Researcher: This site mixes greasy valines, leucines and prolines with charged arginines, so a binder has to cover nonpolar surface without stranding polar groups. The target is a class I SAM-dependent methyltransferase from Actinomycetes, possibly one domain of it.

Target sequence: MTTDAARARDYDTWFDTPWGAHAWVVERAAVDEILPEVAGRSVIEVGCGTGRLVSHLAHRGARVLGVDLSAGMLSVAAGRAPVRLVRADATRLPVPDAVADAAVTIAALEFTDAAAVLAEMARITRPGGRIVALALNPTSPWGWIDRPTRRAPYSAARFVSRRELRRLGDRHGRARVRSRLFTAARFGHRLEPVAALVGRILPWFGAVQVLVVDRAH

Starting minibinder, our first reference: MRKNFSYVQLTLKLDDPLAKKAEEVLKEIEEVQKSGKSSSESRKEIAKLSKEFAKELGLDDESDDVILSQSQYTKDTLTVLIIFFPDDDDD

Modeller: Nothing here is measured; every structure and outcome is a prediction.

Researcher: With Phe5 to Arg, Ser39 to Trp, Asp65 to Ile and Gln70 to Glu, does the binder still hold on as well?

Modeller: No, it is predicted to hold far less well, and cannot be placed reliably. In the reference, Phe5 rests on target Leu65 and Asp65 on target Pro96. Putting arginine near target Arg63 may be costly, but the four replacements cannot be separated.

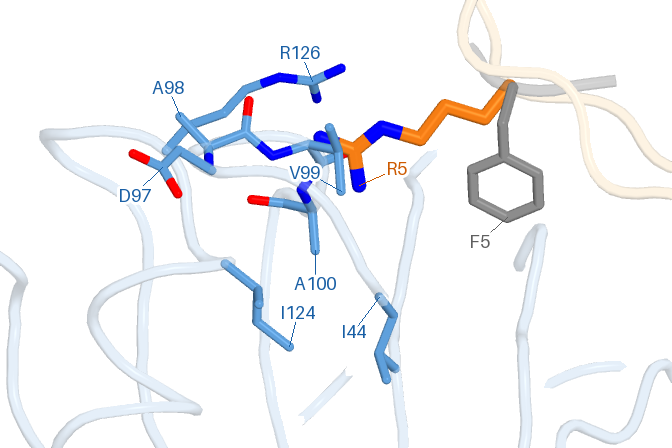
Phe5 to Arg, overlaid on the reference pose near target Ile44, Val99 and Arg126, with the old side chain gray, the new orange and target residues blue. Each close-up shows one of several predicted models, with close polar atoms joined by dashes; only those that persist from model to model count as bonds in the text.

Researcher: Does Asp65 to Glu hold the target more tightly?

Modeller: Seemingly not; the predicted grip stays similar. Either acid lies against target Pro96, so the extra length appears to matter little. Asp65 stays.

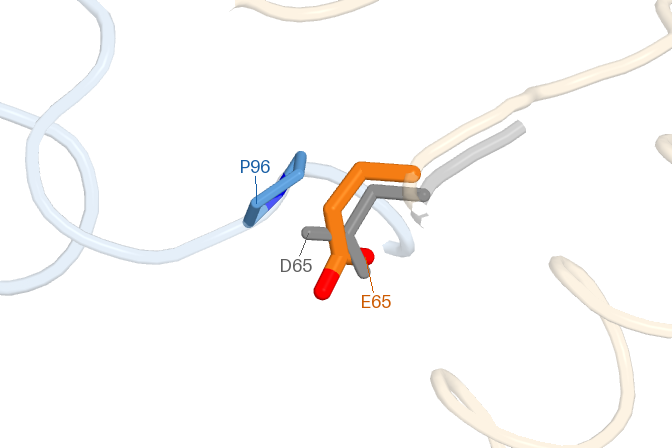
Asp65 to Glu beside target Pro96.

Researcher: If the reference acquires Lys3 to Arg, Tyr7 to Ile and Lys37 to Leu, which way does binding move?

Modeller: Probably nowhere; the prediction stays flat, and the reference stands. Arg3's backbone hydrogen-bonds to target Arg126, while Ile7 gives up tyrosine's contacts with target Arg84. Leu37 keeps the bond to target Arg92, which uses the binder's backbone.

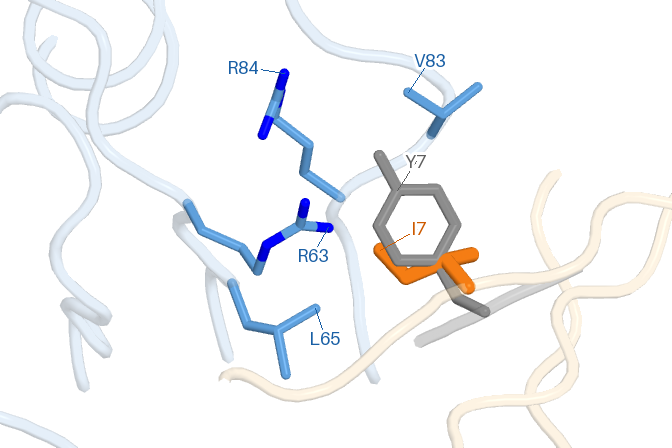
Tyr7 to Ile near target Arg63, Leu65, Val83 and Arg84.

Researcher: Which direction does binding move with Phe85 to Leu?

Modeller: Steeply downward in the prediction, with no dependable pose. Phe85 covers target Val95, Pro96 and Val99. Leucine is also nonpolar, so the ring's breadth probably matters on that patch.

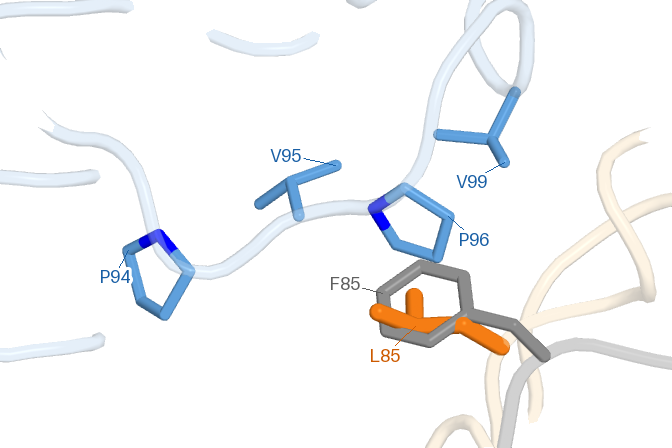
Phe85 to Leu near target Pro94, Val95, Pro96 and Val99.

Researcher: Does a design with Tyr7 to Glu, Gln72 to Arg and Phe85 to Tyr hold on as well as before?

Modeller: No, its modelled hold is weaker. Glu7 gains a salt bridge with target Arg84, and position 72 still meets target Ala78. But Tyr85 loses target Val95, and hydrogen bonds to target Ser42, Arg63 and Arg92 disappear, perhaps outweighing the new charge pair.

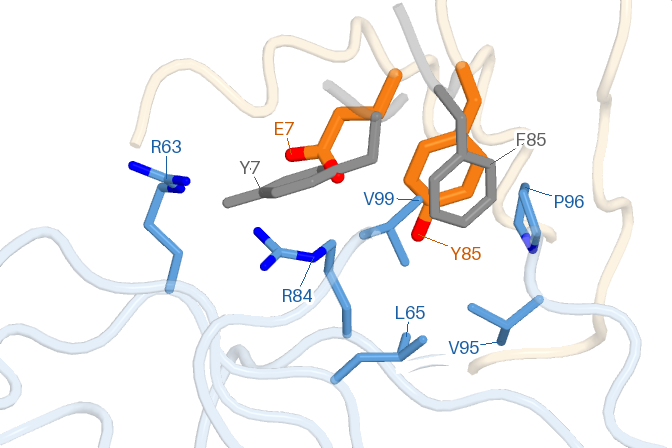
Phe85 to Tyr and Tyr7 to Glu, with target Arg84, Val95, Pro96 and Val99.

Researcher: Does Ser6 to Asp tighten the grip?

Modeller: Seemingly yes; predicted binding improves, and this becomes the reference. On the binder's first strand, serine only grazes target Arg63, whereas aspartate forms a salt bridge with it. Binder Ile67 also gains contact with target Val86. This lone replacement earns the credit, plausibly through complementary charge.

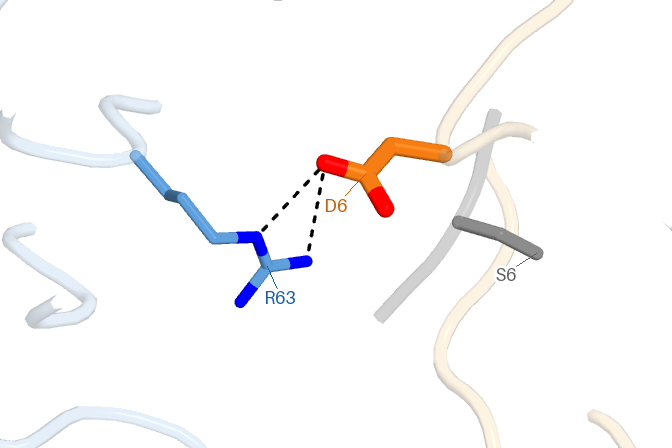
Ser6 to Asp beside target Arg63.

Researcher: Suppose the reference takes Tyr7 to Met, Arg43 to Phe, Ile83 to Pro and Phe85 to Tyr. Where does binding go?

Modeller: Far downward, the prediction suggests, leaving no trustworthy pose. Phenylalanine cannot reproduce Arg43's salt bridge with target Asp97, and proline may distort the third strand where Ile83 meets target Arg84. Neither explanation is isolated.

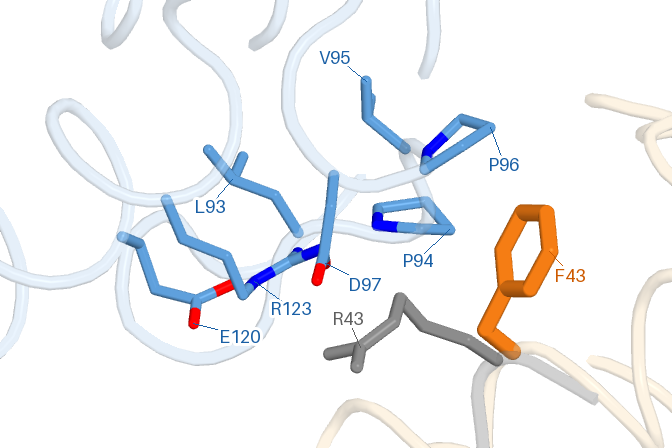
Arg43 to Phe near target Pro94, Asp97 and Arg123.

Researcher: Which way does binding move with Tyr7 to Ser, Glu30 to Met and Leu81 to Gln?

Modeller: Upward, as computed, and all three enter the reference. Gln81 hydrogen-bonds to the backbone of target Val83 and Leu85, which a leucine side chain cannot do. Ser7 trades tyrosine's bond to target Pro82 for one to target Arg84. Met30 leans on target Arg87, where glutamate makes no lasting contact. Any of them may contribute.

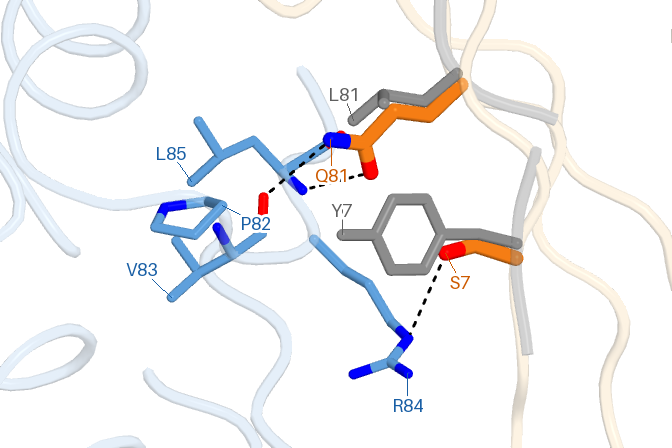
Leu81 to Gln and Tyr7 to Ser along target Pro82, Val83, Arg84 and Leu85.

Researcher: With Lys75 to Glu, does the binder hold on as well?

Modeller: Yes, about as well by prediction. Neither side chain on this loop engages the target steadily, which probably explains why reversing the charge matters little. Lys75 stays.

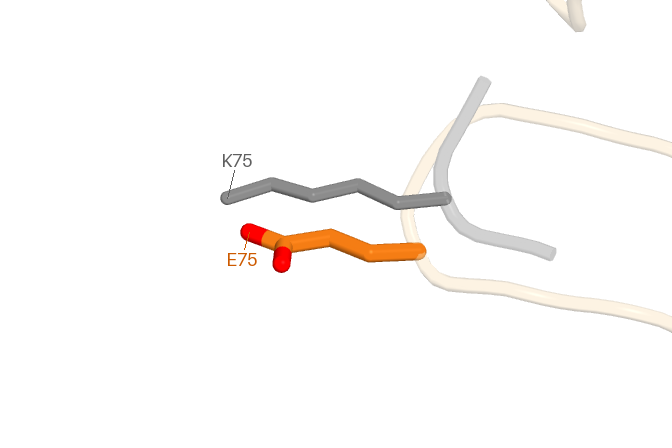
Lys75 to Glu, with no target residue near enough to draw.

Researcher: Do Lys20 to Ile, Ser39 to Gly and Ile67 to Val give a tighter hold?

Modeller: Seemingly not; the expected grip is similar, so none is kept. Positions 20 and 39 have little or no contact to lose. The shorter Val67 lets go of target Val95 but retains target Val86 and Pro94, apparently enough here.

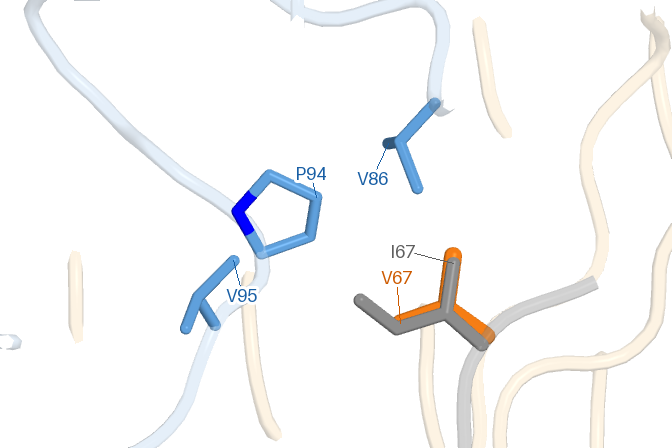
Ile67 to Val near target Val86, Pro94 and Val95.

Researcher: If the reference acquires Phe5 to Glu, Arg43 to Asp, Gln72 to Glu and Asp88 to Tyr, where does binding head?

Modeller: Sharply downward, most likely, and the predicted placement is unreliable. In the reference, Phe5 nestles among target Ile44, Val64 and Leu65, Arg43 lies on target Pro94, and Gln72 touches target Ala78. Acids probably suit those nonpolar surfaces poorly, despite the arginines nearby.

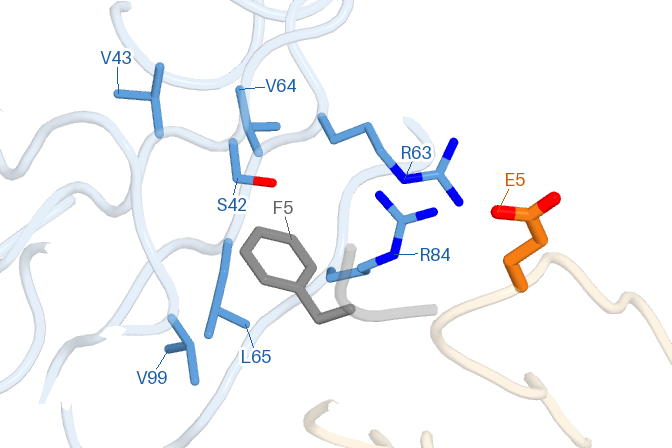
Phe5 to Glu, overlaid on the reference pose near target Arg63, Val64, Leu65 and Arg84.

Researcher: Which direction does binding take with Asn4 to Thr, Gly36 to Asp, Lys37 to Leu and Leu59 to Ile?

Modeller: Upward in the prediction, making this the reference. Thr4 keeps the hydrogen bond to target Ser42, and Leu37 the backbone bond to target Arg92. Asp36 and Ile59 have no steady partners on the target. Binder Gln33 and Ser35 gain bonds to target Arg92, perhaps because the loop resettles. Other bonds vanish, including binder Arg43's salt bridge, so the contacts explain the gain only partly.

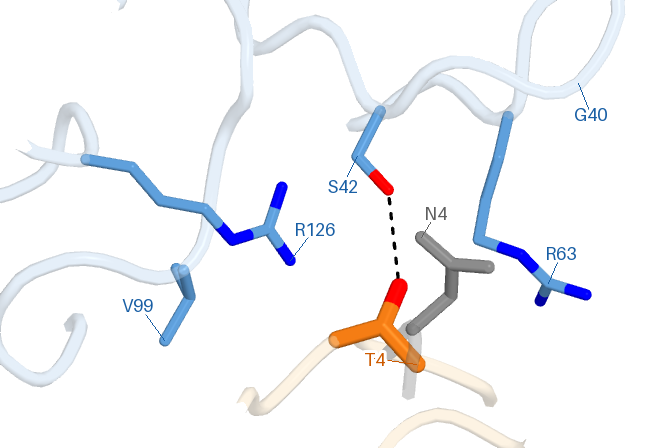
Asn4 to Thr near target Gly40, Ser42 and Arg63.

Researcher: Does the hold stay as good with Lys3 to Glu, Ser71 to Gln, Tyr73 to Asn and Phe85 to Leu?

Modeller: No, it is predicted to weaken. Glu3 pairs with target Arg63, but Gln71 loses the backbone bond to target Ser75, and Asn73 makes no steady contact. Leu85 retains only target Pro96, consistent with leucine covering that patch poorly, though this design still has a pose.

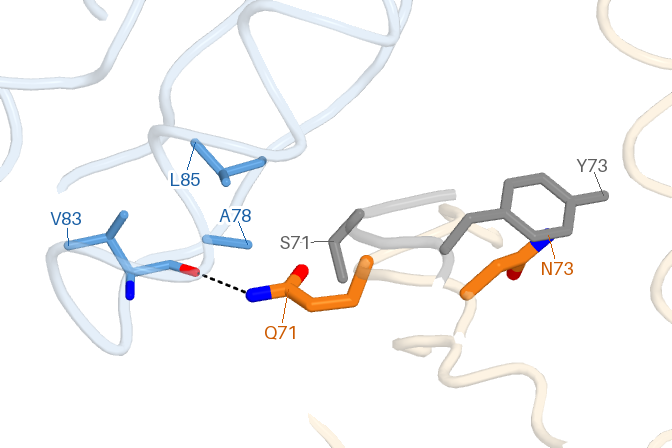
Ser71 to Gln and Tyr73 to Asn, with target Ala78, Val83 and Leu85.

Researcher: Is the grip tighter with Leu37 to Met, Arg43 to Asn, Ile67 to Thr and Gln81 to Trp?

Modeller: Seemingly not; the modelled grip loosens greatly. Met37 keeps its backbone bond, but Asn43 no longer reaches target Arg123, and the more polar Thr67 only brushes target Val86 and Pro94. Trp81 adds packing while losing the bond to target Leu85. These losses may add up.

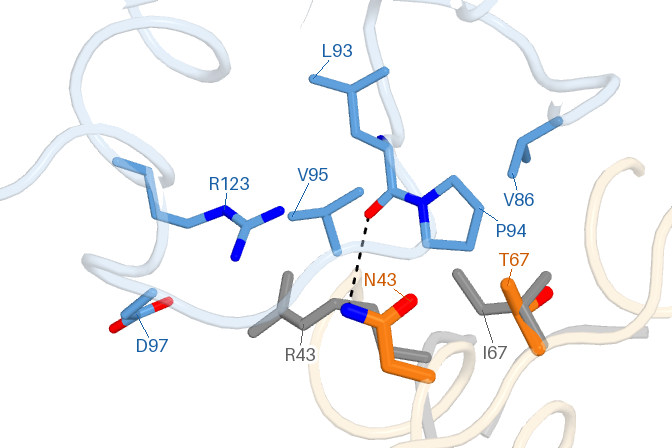
Arg43 to Asn and Ile67 to Thr near target Val86, Pro94 and Arg123.

Researcher: Suppose the reference takes Lys34 to Leu, Arg43 to Met, Ile67 to Val and Gln72 to Met. Which way does binding move?

Modeller: Far downward, by prediction. Position 34 stays peripheral. Met43 spreads over target Pro94, Val95 and Pro96 but leaves target Arg123. Val67 keeps only target Pro94, and Met72 loses the hydrogen bond to target Ser75. Since an earlier design tolerates Val67, the cause may lie in the other replacements or the combination.

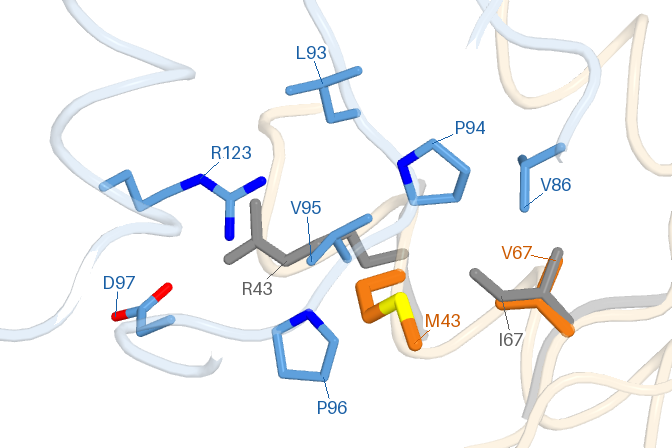
Arg43 to Met and Ile67 to Val near target Val86, Pro94, Val95, Pro96 and Arg123.

Researcher: Which design comes out best overall?

Modeller: The one carrying Thr4, Asp6, Ser7, Met30, Asp36, Leu37, Ile59 and Gln81. It is predicted to bind far better than the start, with a confidently modelled interface.

Final sequence: MRKTFDSVQLTLKLDDPLAKKAEEVLKEIMEVQKSDLSSSESRKEIAKLSKEFAKELGIDDESDDVILSQSQYTKDTLTVQIIFFPDDDDD

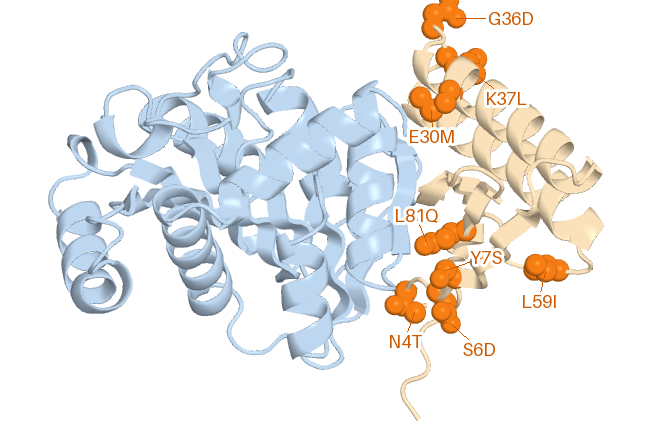
The final complex, with the target pale blue, the binder pale orange and side chains that differ from the start as orange spheres.

Researcher: What does this target want from a binder?

Modeller: The predictions favor nonpolar anchors: Phe5 against target Ile44, Val64 and Leu65, Phe85 over target Val95, Pro96 and Val99, and a branched hydrophobe such as Ile67 on target Val86 and Pro94. Only Phe85 is tested alone. Binder Arg43 appears worth keeping despite the like charge of target Arg123, though it is only ever replaced alongside other residues.

Around these, they favor well-placed polar groups. An acid suits binder position 6, pairing first with target Arg63 and finally with target Arg84. Binder Gln72 and Gln81 bond to exposed target backbone, while the backbone of binder Gln33, Ser35 and Leu37 engages target Arg92. They argue against shrinking Phe85 and, less certainly, against charge at binder position 5, a polar side chain at 67, proline in the third strand, or trading those glutamines for greasier bulk.